# Fitting a helical minibinder to 8-oxo-dGTP diphosphatase

The starting design is a 63-residue minibinder that lays two helices against its target, an 8-oxo-dGTP diphosphatase from Gammaproteobacteria. All structures and outcomes here come from prediction, not measurement, and real binding may differ.

Target: MLEVSKAIIYHRNDYLLQLRDHTPGIVYAGVWSFFGGAIEAGETPWQALQRELTEELEWQPDTGVYLYDWVNPEHPCRIHFFTVPFTGERSALVLHEGQDLGWFNLDEVAHHSQMAPHVMQHLKCAHNHLSDSEISLTADVSLR

Starting design: SPEQRRYLRLLQAEARYQIQRIREVYANRGQDPELRARLLRRYYRKLGRALVAIAEAREEMAR

Modelled complex:
Amino acid sequence: MLEVSKAIIYHRNDYLLQLRDHTPGIVYAGVWSFFGGAIEAGETPWQALQRELTEELEWQPDTGVYLYDWVNPEHPCRIHFFTVPFTGERSALVLHEGQDLGWFNLDEVAHHSQMAPHVMQHLKCAHNHLSDSEISLTADVSLR
Amino acid sequence: SPEQRRYLRLLQAEARYQIQRIREVYANRGQDPELRARLLRRYYRKLGRALVAIAEAREEMAR
């Protein structure tokens, strides 16, 4: 089974997605999906993700939090998802793969007709996880 | 099996995609040499992985 890392890149209330090339037969051709790629020999899931983001966007993420792994029901791959906070300027991103990049809030994703399957599912999980982490951090500070 | 044939077709499409990307880099004569080298390194790596996966899938189907 193919092993893949994907980043749920967030900035404020927006998530960064990639519009895939229209090449017939590739996974999710011509629809919006997450940045990332295959884990190569000797890499951890995070190392693969850092390599892919640097290569695809010319952006080196500082940190990322492992969310879960997920087996795609439509394609023979296991996907390791990370939440990745975006740092820097959105305009500094340089796209090297795919047709376009875009920033979407959850409402925009929910009503978009060209989203890959399961994108909203994973974004909701990431959103809930990030909200819970912020509550936990606030509680810790309050108790000090 | 039908699932194995679908997987094989996906791998073949990925290989063709990487070949197309490589041809596009060679067609871009004005591109920065450093960027060109990075893109070629990436695309050839992805192509090689796809070709190995195709060979493995064909052996599994031959059982």
């Amino acid at each position: 089974m193919l092993e893949v890392s994907k980043a749920i890149i967030y900035h404020r209330n927006d998530y960064l997605l990639q519009l895939r090339d229209h090449t017939p037969g590739i996974v999710y051709a011509g629809v919006w999906s997450f940045f990332g790629g295959a884990i190569e020999a000797g890499e951890t899931p995070w190392q693969a993700l850092q390599r892919e983001l640097t290569e695809e966007l010319e952006w080196q993420p500082d940190t990322g939090v492992y969310l879960y792994d997920w087996v795609n029901p439509e394609h023979p791959c296991r996907i390791h998802f990370f939440t990745v906070p975006f740092t820097g300027e959105r305009s500094a991103l340089v796209l090297h793969e795919g047709q376009d990049l875009g920033w979407f809030n959850l409402d925009e994703v929910a009503h978009h007709s060209q989203m890959a399957p399961h994108v909203m599912q994973h974004l909701k999980c990431a959103h809930n996880h990030l909200s819970d982490s912020e509550i936990s951090l606030t509680a810790d500070v309050s108790l000090r | 099996s039908p699932e194995q044939r679908r997987y094989l077709r996906l791998l073949q499409a990925e290989a063709r995609y990487q070949i197309q990307r490589i041809r596009e880099v060679y067609a871009n004569r004005g591109q920065d040499p450093e960027l060109r080298a990075r893109l070629l390194r990436r695309y050839y790596r992805k192509l090689g992985r796809a070709l190995v996966a195709i060979a493995e899938a064909r052996e599994e189907m031959a059982r």

The binder's first helix lies along target loops, with Y7 against the target's P76 and Y17 against its D21, T23 and I26. The second helix presents R38, R42, R45, K46 and R49 to a cluster of target glutamates, while its L35 and L39 rest on the target's H96.

Each variant is compared with the template, the best design up to that point. Changes are numbered by binder position.

## The glutamate cluster and nearby loops

Q: What happens with R to E at position 42 and R to G at position 45?

A: The predicted loss is large, and the variant has no reliable pose. In the template, R42 forms salt bridges with the target's E52, E55, E56 and E97, and R45 with its E40 and E55. An acid facing these glutamates should be repelled, and glycine has no side chain to offer, but the two effects cannot be separated.

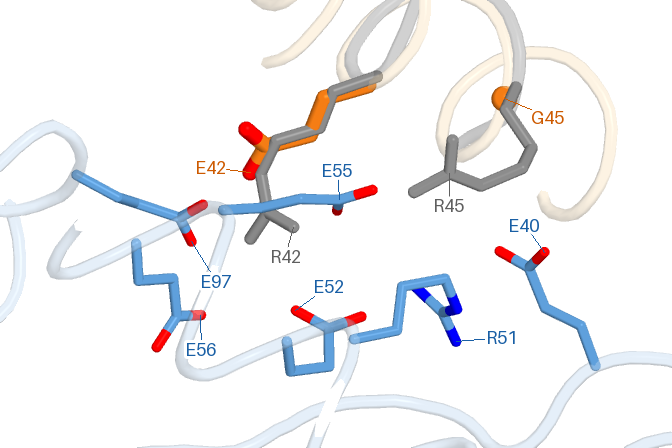
R to E at position 42 and R to G at position 45, overlaid on the template's pose, with old side chains gray, new ones orange and target residues E40, R51, E52, E55, E56 and E97 blue. Throughout, dashed lines are the polar contacts of just the one model drawn; a bond that most other predictions lack is treated as absent in the text.

Q: How does the design respond to A to G at position 13 with L to Y at position 39?

A: Predicted affinity increases, and this variant becomes the template. A13 rested on the target's G25, whereas glycine only grazes G25 and I26. Y39 keeps the leucine's packing against the target's H96 and adds a hydrogen bond to it. Binder Y7 also gains contact with the target's M1 and L2. The new bond is a plausible cause, though neither change is tested alone.

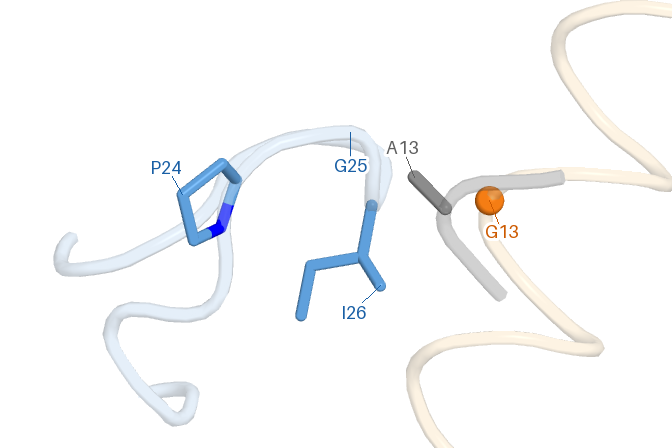
A to G at position 13, beside target residues P24, G25 and I26.

Q: What follows from K to M at position 46 and R to L at position 49?

A: A large predicted loss follows, with no dependable placement of the binder. K46 paired with the target's E52, while R49 lay against its E40 and hydrogen-bonded to the backbone of its I39. Hydrophobic side chains can supply neither polar link, which may explain the result for the pair.

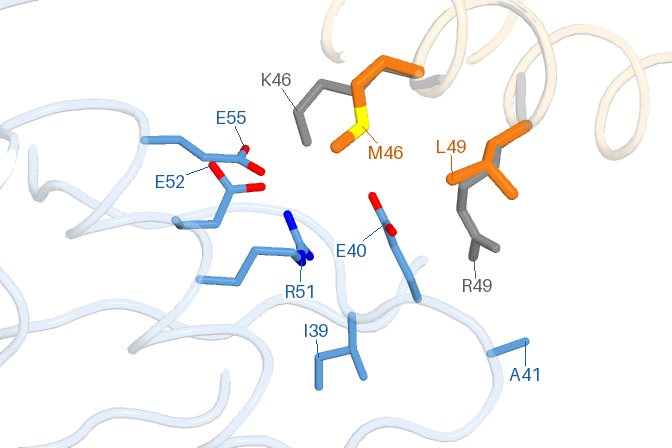
K to M at position 46 and R to L at position 49, overlaid on the template's pose near target residues I39, E40 and E52.

## The patch around target L2

Q: What is the effect of L to E at position 10?

A: Predicted affinity decreases sharply. L10 sat against the target's L2 and P76. The glutamate instead touches the target's V27 and H75, hydrogen-bonding to the histidine, and binder Y7 loses M1 and L2. A new polar bond apparently cannot repay the lost nonpolar packing.

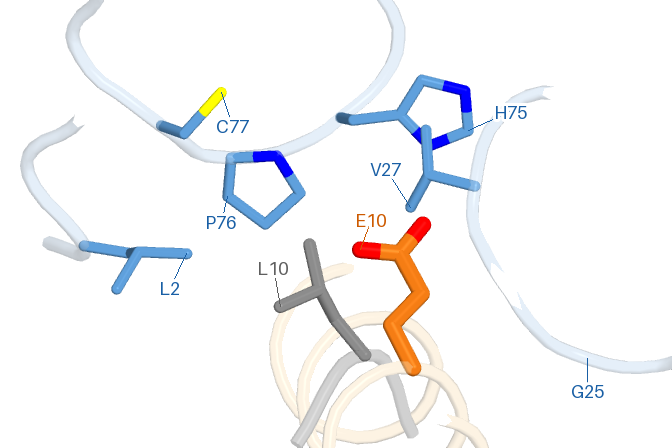
L to E at position 10, among target residues L2, V27, H75 and P76.

Q: And E to M at position 14?

A: This brings a predicted gain, and M14 joins the template. E14 had no stable partner on the target, but methionine reaches its L2. The flexible, nonpolar side chain probably extends the patch formed by binder Y7 and L10. The gain comes even though binder R49 loses its backbone hydrogen bond.

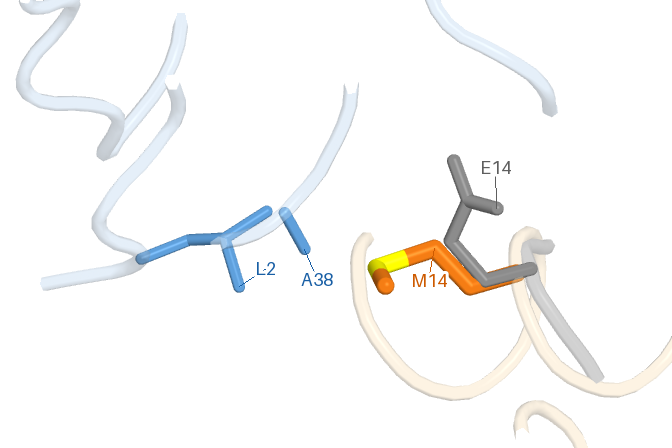
E to M at position 14, near target residues L2 and A38.

## Along the second helix

Q: How does R to M at position 45 fare?

A: It gives a large predicted loss. R45 lay against the target's E40 and formed salt bridges with E40 and E55, while methionine makes no lasting contact. Binder R38 also loses its hydrogen bonds to the backbone of target T54 and E55 and its packing on E58. Length without charge seems insufficient here, even though the target's positive R51 is close.

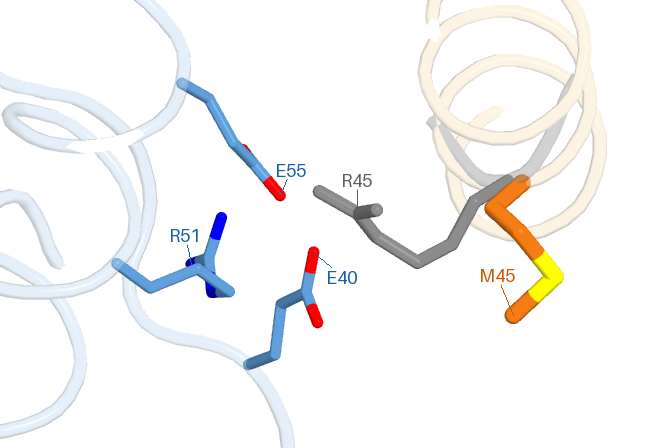
R to M at position 45, facing target residues E40, R51 and E55.

Q: What does K to R at position 46 do?

A: Predicted affinity falls steeply. In this template, K46 bridges the target's E40 and E52. Arginine keeps E52 but trades E40 for E55 and E97, and binder R38 again loses its backbone bonds and E58 packing. The bulkier group may disturb its neighbours by competing for glutamates that binder R42 already uses.

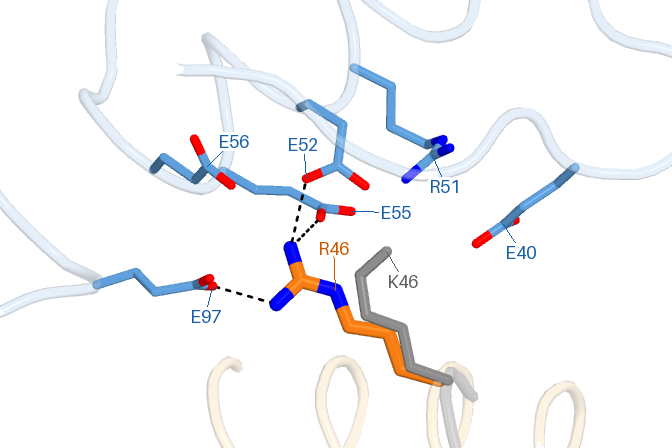
K to R at position 46, among target residues E40, E52, E55 and E97.

Q: What comes of L to Y at position 35?

A: The result is a predicted loss. L35 only brushed the target's H96, and tyrosine both packs against it and hydrogen-bonds to it. However, binder R38 gives up the same backbone bonds and E58 packing. Since binder R38 and Y39 already engage H96, another large side chain may crowd the site.

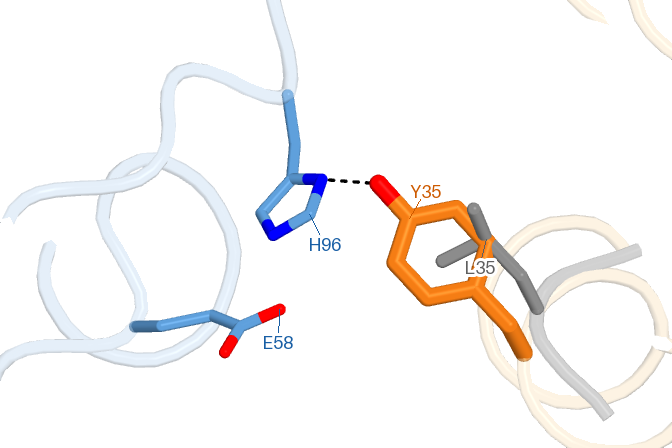
L to Y at position 35, beside target residues E58 and H96.

Q: What happens when L to V at position 10 accompanies R to H at position 38?

A: There is a large predicted loss. Valine touches the target's V27 in place of L2 and P76. R38 had a salt bridge with the target's E58 and hydrogen bonds to its H96 and the backbone of T54 and E55, but histidine only skims E55. Both replacements are shorter, and either could be responsible.

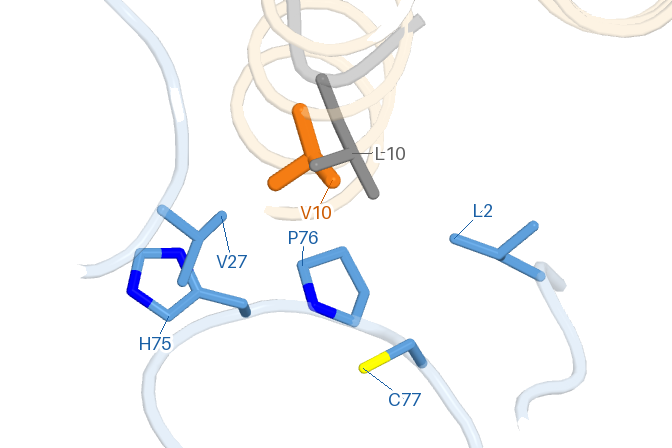
L to V at position 10, near target residues L2, V27 and P76.

Q: What about R to Q at position 38?

A: Predicted affinity decreases. Glutamine holds none of the arginine's contacts. Binder R42 gains bonds to the backbone of target E55 and H96 but loses its salt bridges with E52 and E55. A neutral polar group seems unable to replace arginine's reach and charge.

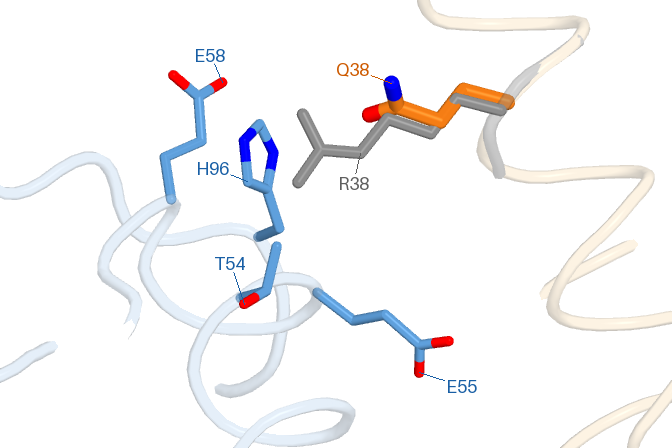
R to Q at position 38, facing target residues T54, E55, E58 and H96.

Q: How does R to A at position 38 compare with the template?

A: It too is a predicted loss. Alanine has no persistent target contact, and binder K46 loses its bridge to the target's E40. Alanine generally suits helices, so the likelier cost is the missing network of arginine contacts.

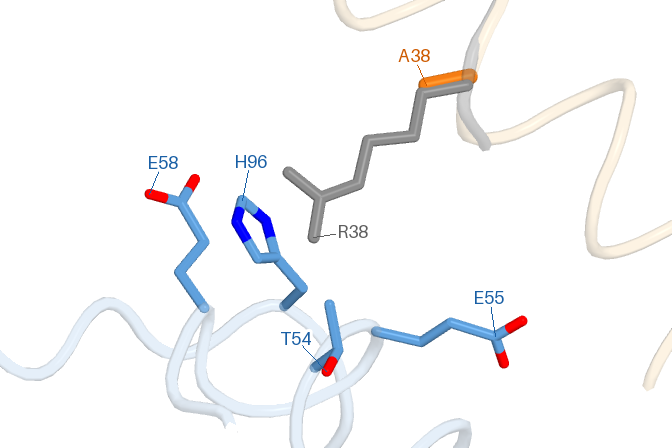
R to A at position 38, facing target residues T54, E55, E58 and H96.

## Around target D21 and H96

Q: What results from Y to H at position 17 together with Y to S at position 39?

A: Predicted affinity drops a long way. Y17 hydrogen-bonded to the target's D21 and packed against D21, T23, I26 and E97. Histidine keeps the bond but packs only against T23 and I26. Serine loses the tyrosine's hold on the target's H96, and binder R38's contacts thin out too. This variant alone cannot apportion the loss.

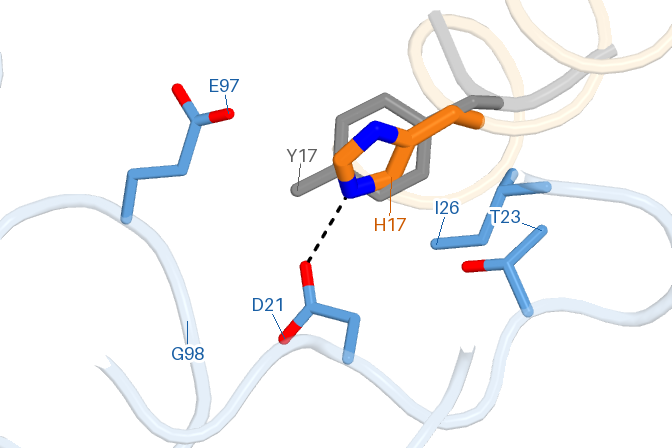
Y to H at position 17, near target residues D21, T23, I26 and E97.

Q: What is the outcome of Y to E at position 17?

A: The change produces a predicted loss. Glutamate forms a salt bridge with the target's R20 and still touches I26, but it loses D21 and T23 and sits near the like-charged E97. The new ion pair probably cannot offset that repulsion and the missing ring.

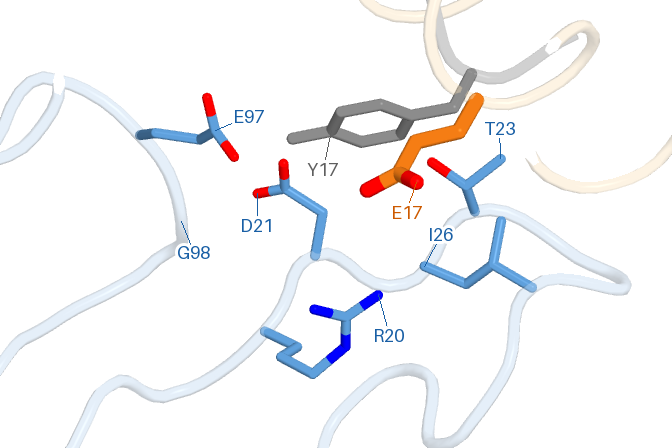
Y to E at position 17, among target residues R20, D21, I26 and E97.

Q: What does Y to H at position 17 do by itself?

A: Predicted affinity decreases. The hydrogen bond to the target's D21 survives, but packing on D21 and E97 goes, suggesting that the larger ring matters. Binder R21 also trades its bond to the target's H96 backbone for a salt bridge with E97. The loss is milder than with serine at position 39 included, which implies that binder Y39 contributes as well.

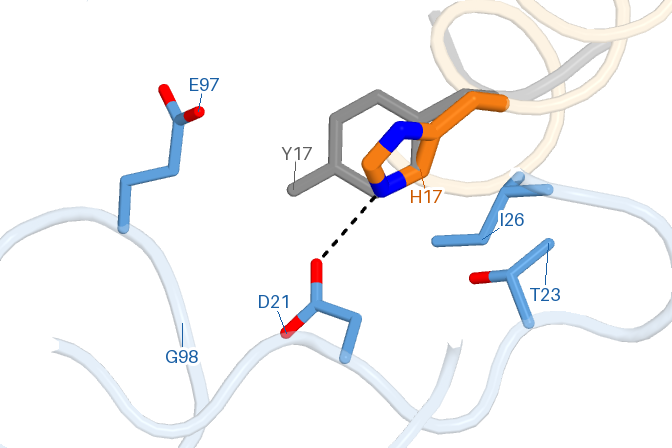
Y to H at position 17 as a single change, near target residues D21, T23, I26 and E97.

## Around target P76 and E40

Q: How do Y to A at position 7 and R to K at position 49 affect the design?

A: Together they cause a large predicted loss. Alanine keeps contact with the target's P76 but no longer reaches M1 or L2. Lysine rests on the target's E40 as arginine did, although binder K46 loses its bridge there. The contacts point toward the missing tyrosine ring, but neither change is isolated.

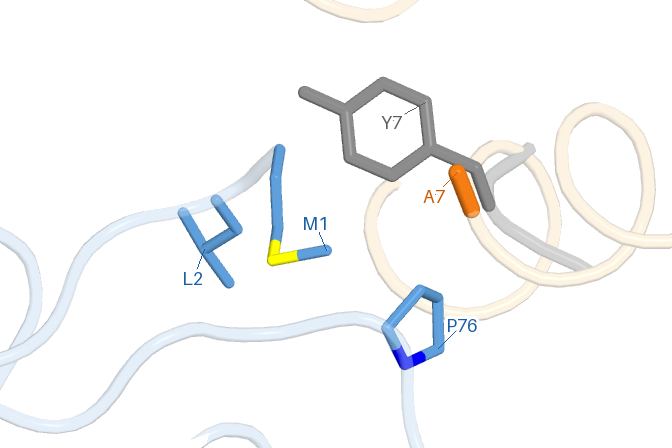
Y to A at position 7, beside target residues M1, L2 and P76.

Q: What follows from R to K at position 45?

A: Predicted affinity decreases greatly. Lysine keeps the salt bridge with the target's E40 but loses the packing there and the bridge to E55, and binder R21 and R38 lose bonds to the target backbone. Taken with the methionine variant, this suggests that the site needs arginine's broad charged group to span both glutamates.

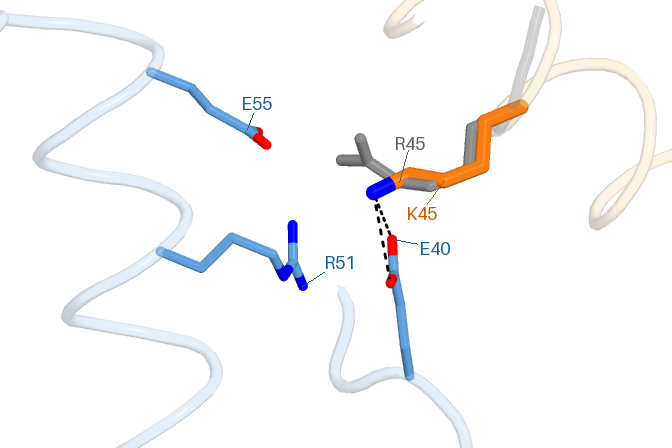
R to K at position 45, facing target residues E40, R51 and E55.

Q: What is the effect of R to N at position 49?

A: It yields a predicted gain and becomes the template. R49 lay against the target's E40 without a salt bridge in the preceding template, and asparagine hardly touches it. The contacts do not explain the improvement, though they suggest that this arginine was dispensable.

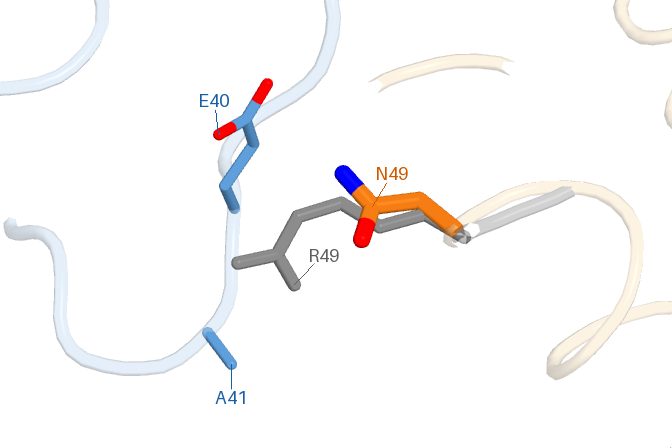
R to N at position 49, near target residues E40 and A41.

## What the target wants from a binder

The best design carries A to G at position 13, E to M at position 14, L to Y at position 39 and R to N at position 49. It shows a large predicted gain over the start, and its interface is modelled with confidence.

Final design: SPEQRRYLRLLQGMARYQIQRIREVYANRGQDPELRARYLRRYYRKLGNALVAIAEAREEMAR

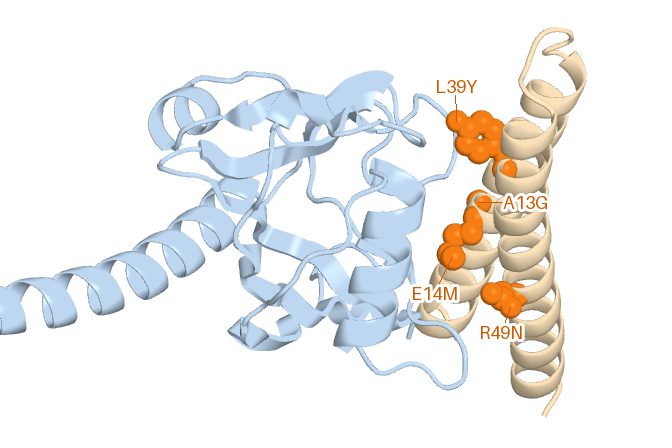
The whole final complex, with the target pale blue, the binder pale orange and side chains that differ from the start as orange spheres.

On the first helix, the predictions favor substantial nonpolar or aromatic side chains. Binder Y7, L10 and M14 cover the target's L2, with Y7 and L10 also reaching P76. Binder Y17 combines broad packing with a hydrogen bond to the target's D21.

On the second helix, they favor specific positive residues: arginine at 38 for the target's E58 and nearby backbone, arginine at 45 to span its E40 and E55, and lysine at 46 between its E40 and E52. Binder R42 sits at the centre of the glutamate cluster, though it is never changed alone. Tyrosine at 39 suits the target's H96, and position 49 does well with a small, neutral asparagine.

The predictions argue against acids at binder positions 10 and 17, a smaller ring at 17, tyrosine at 35, and neutral replacements at 38 or 45. They also disfavor exchanging lysine and arginine at 45 or 46, where the shape of the side chain appears to matter along with its charge.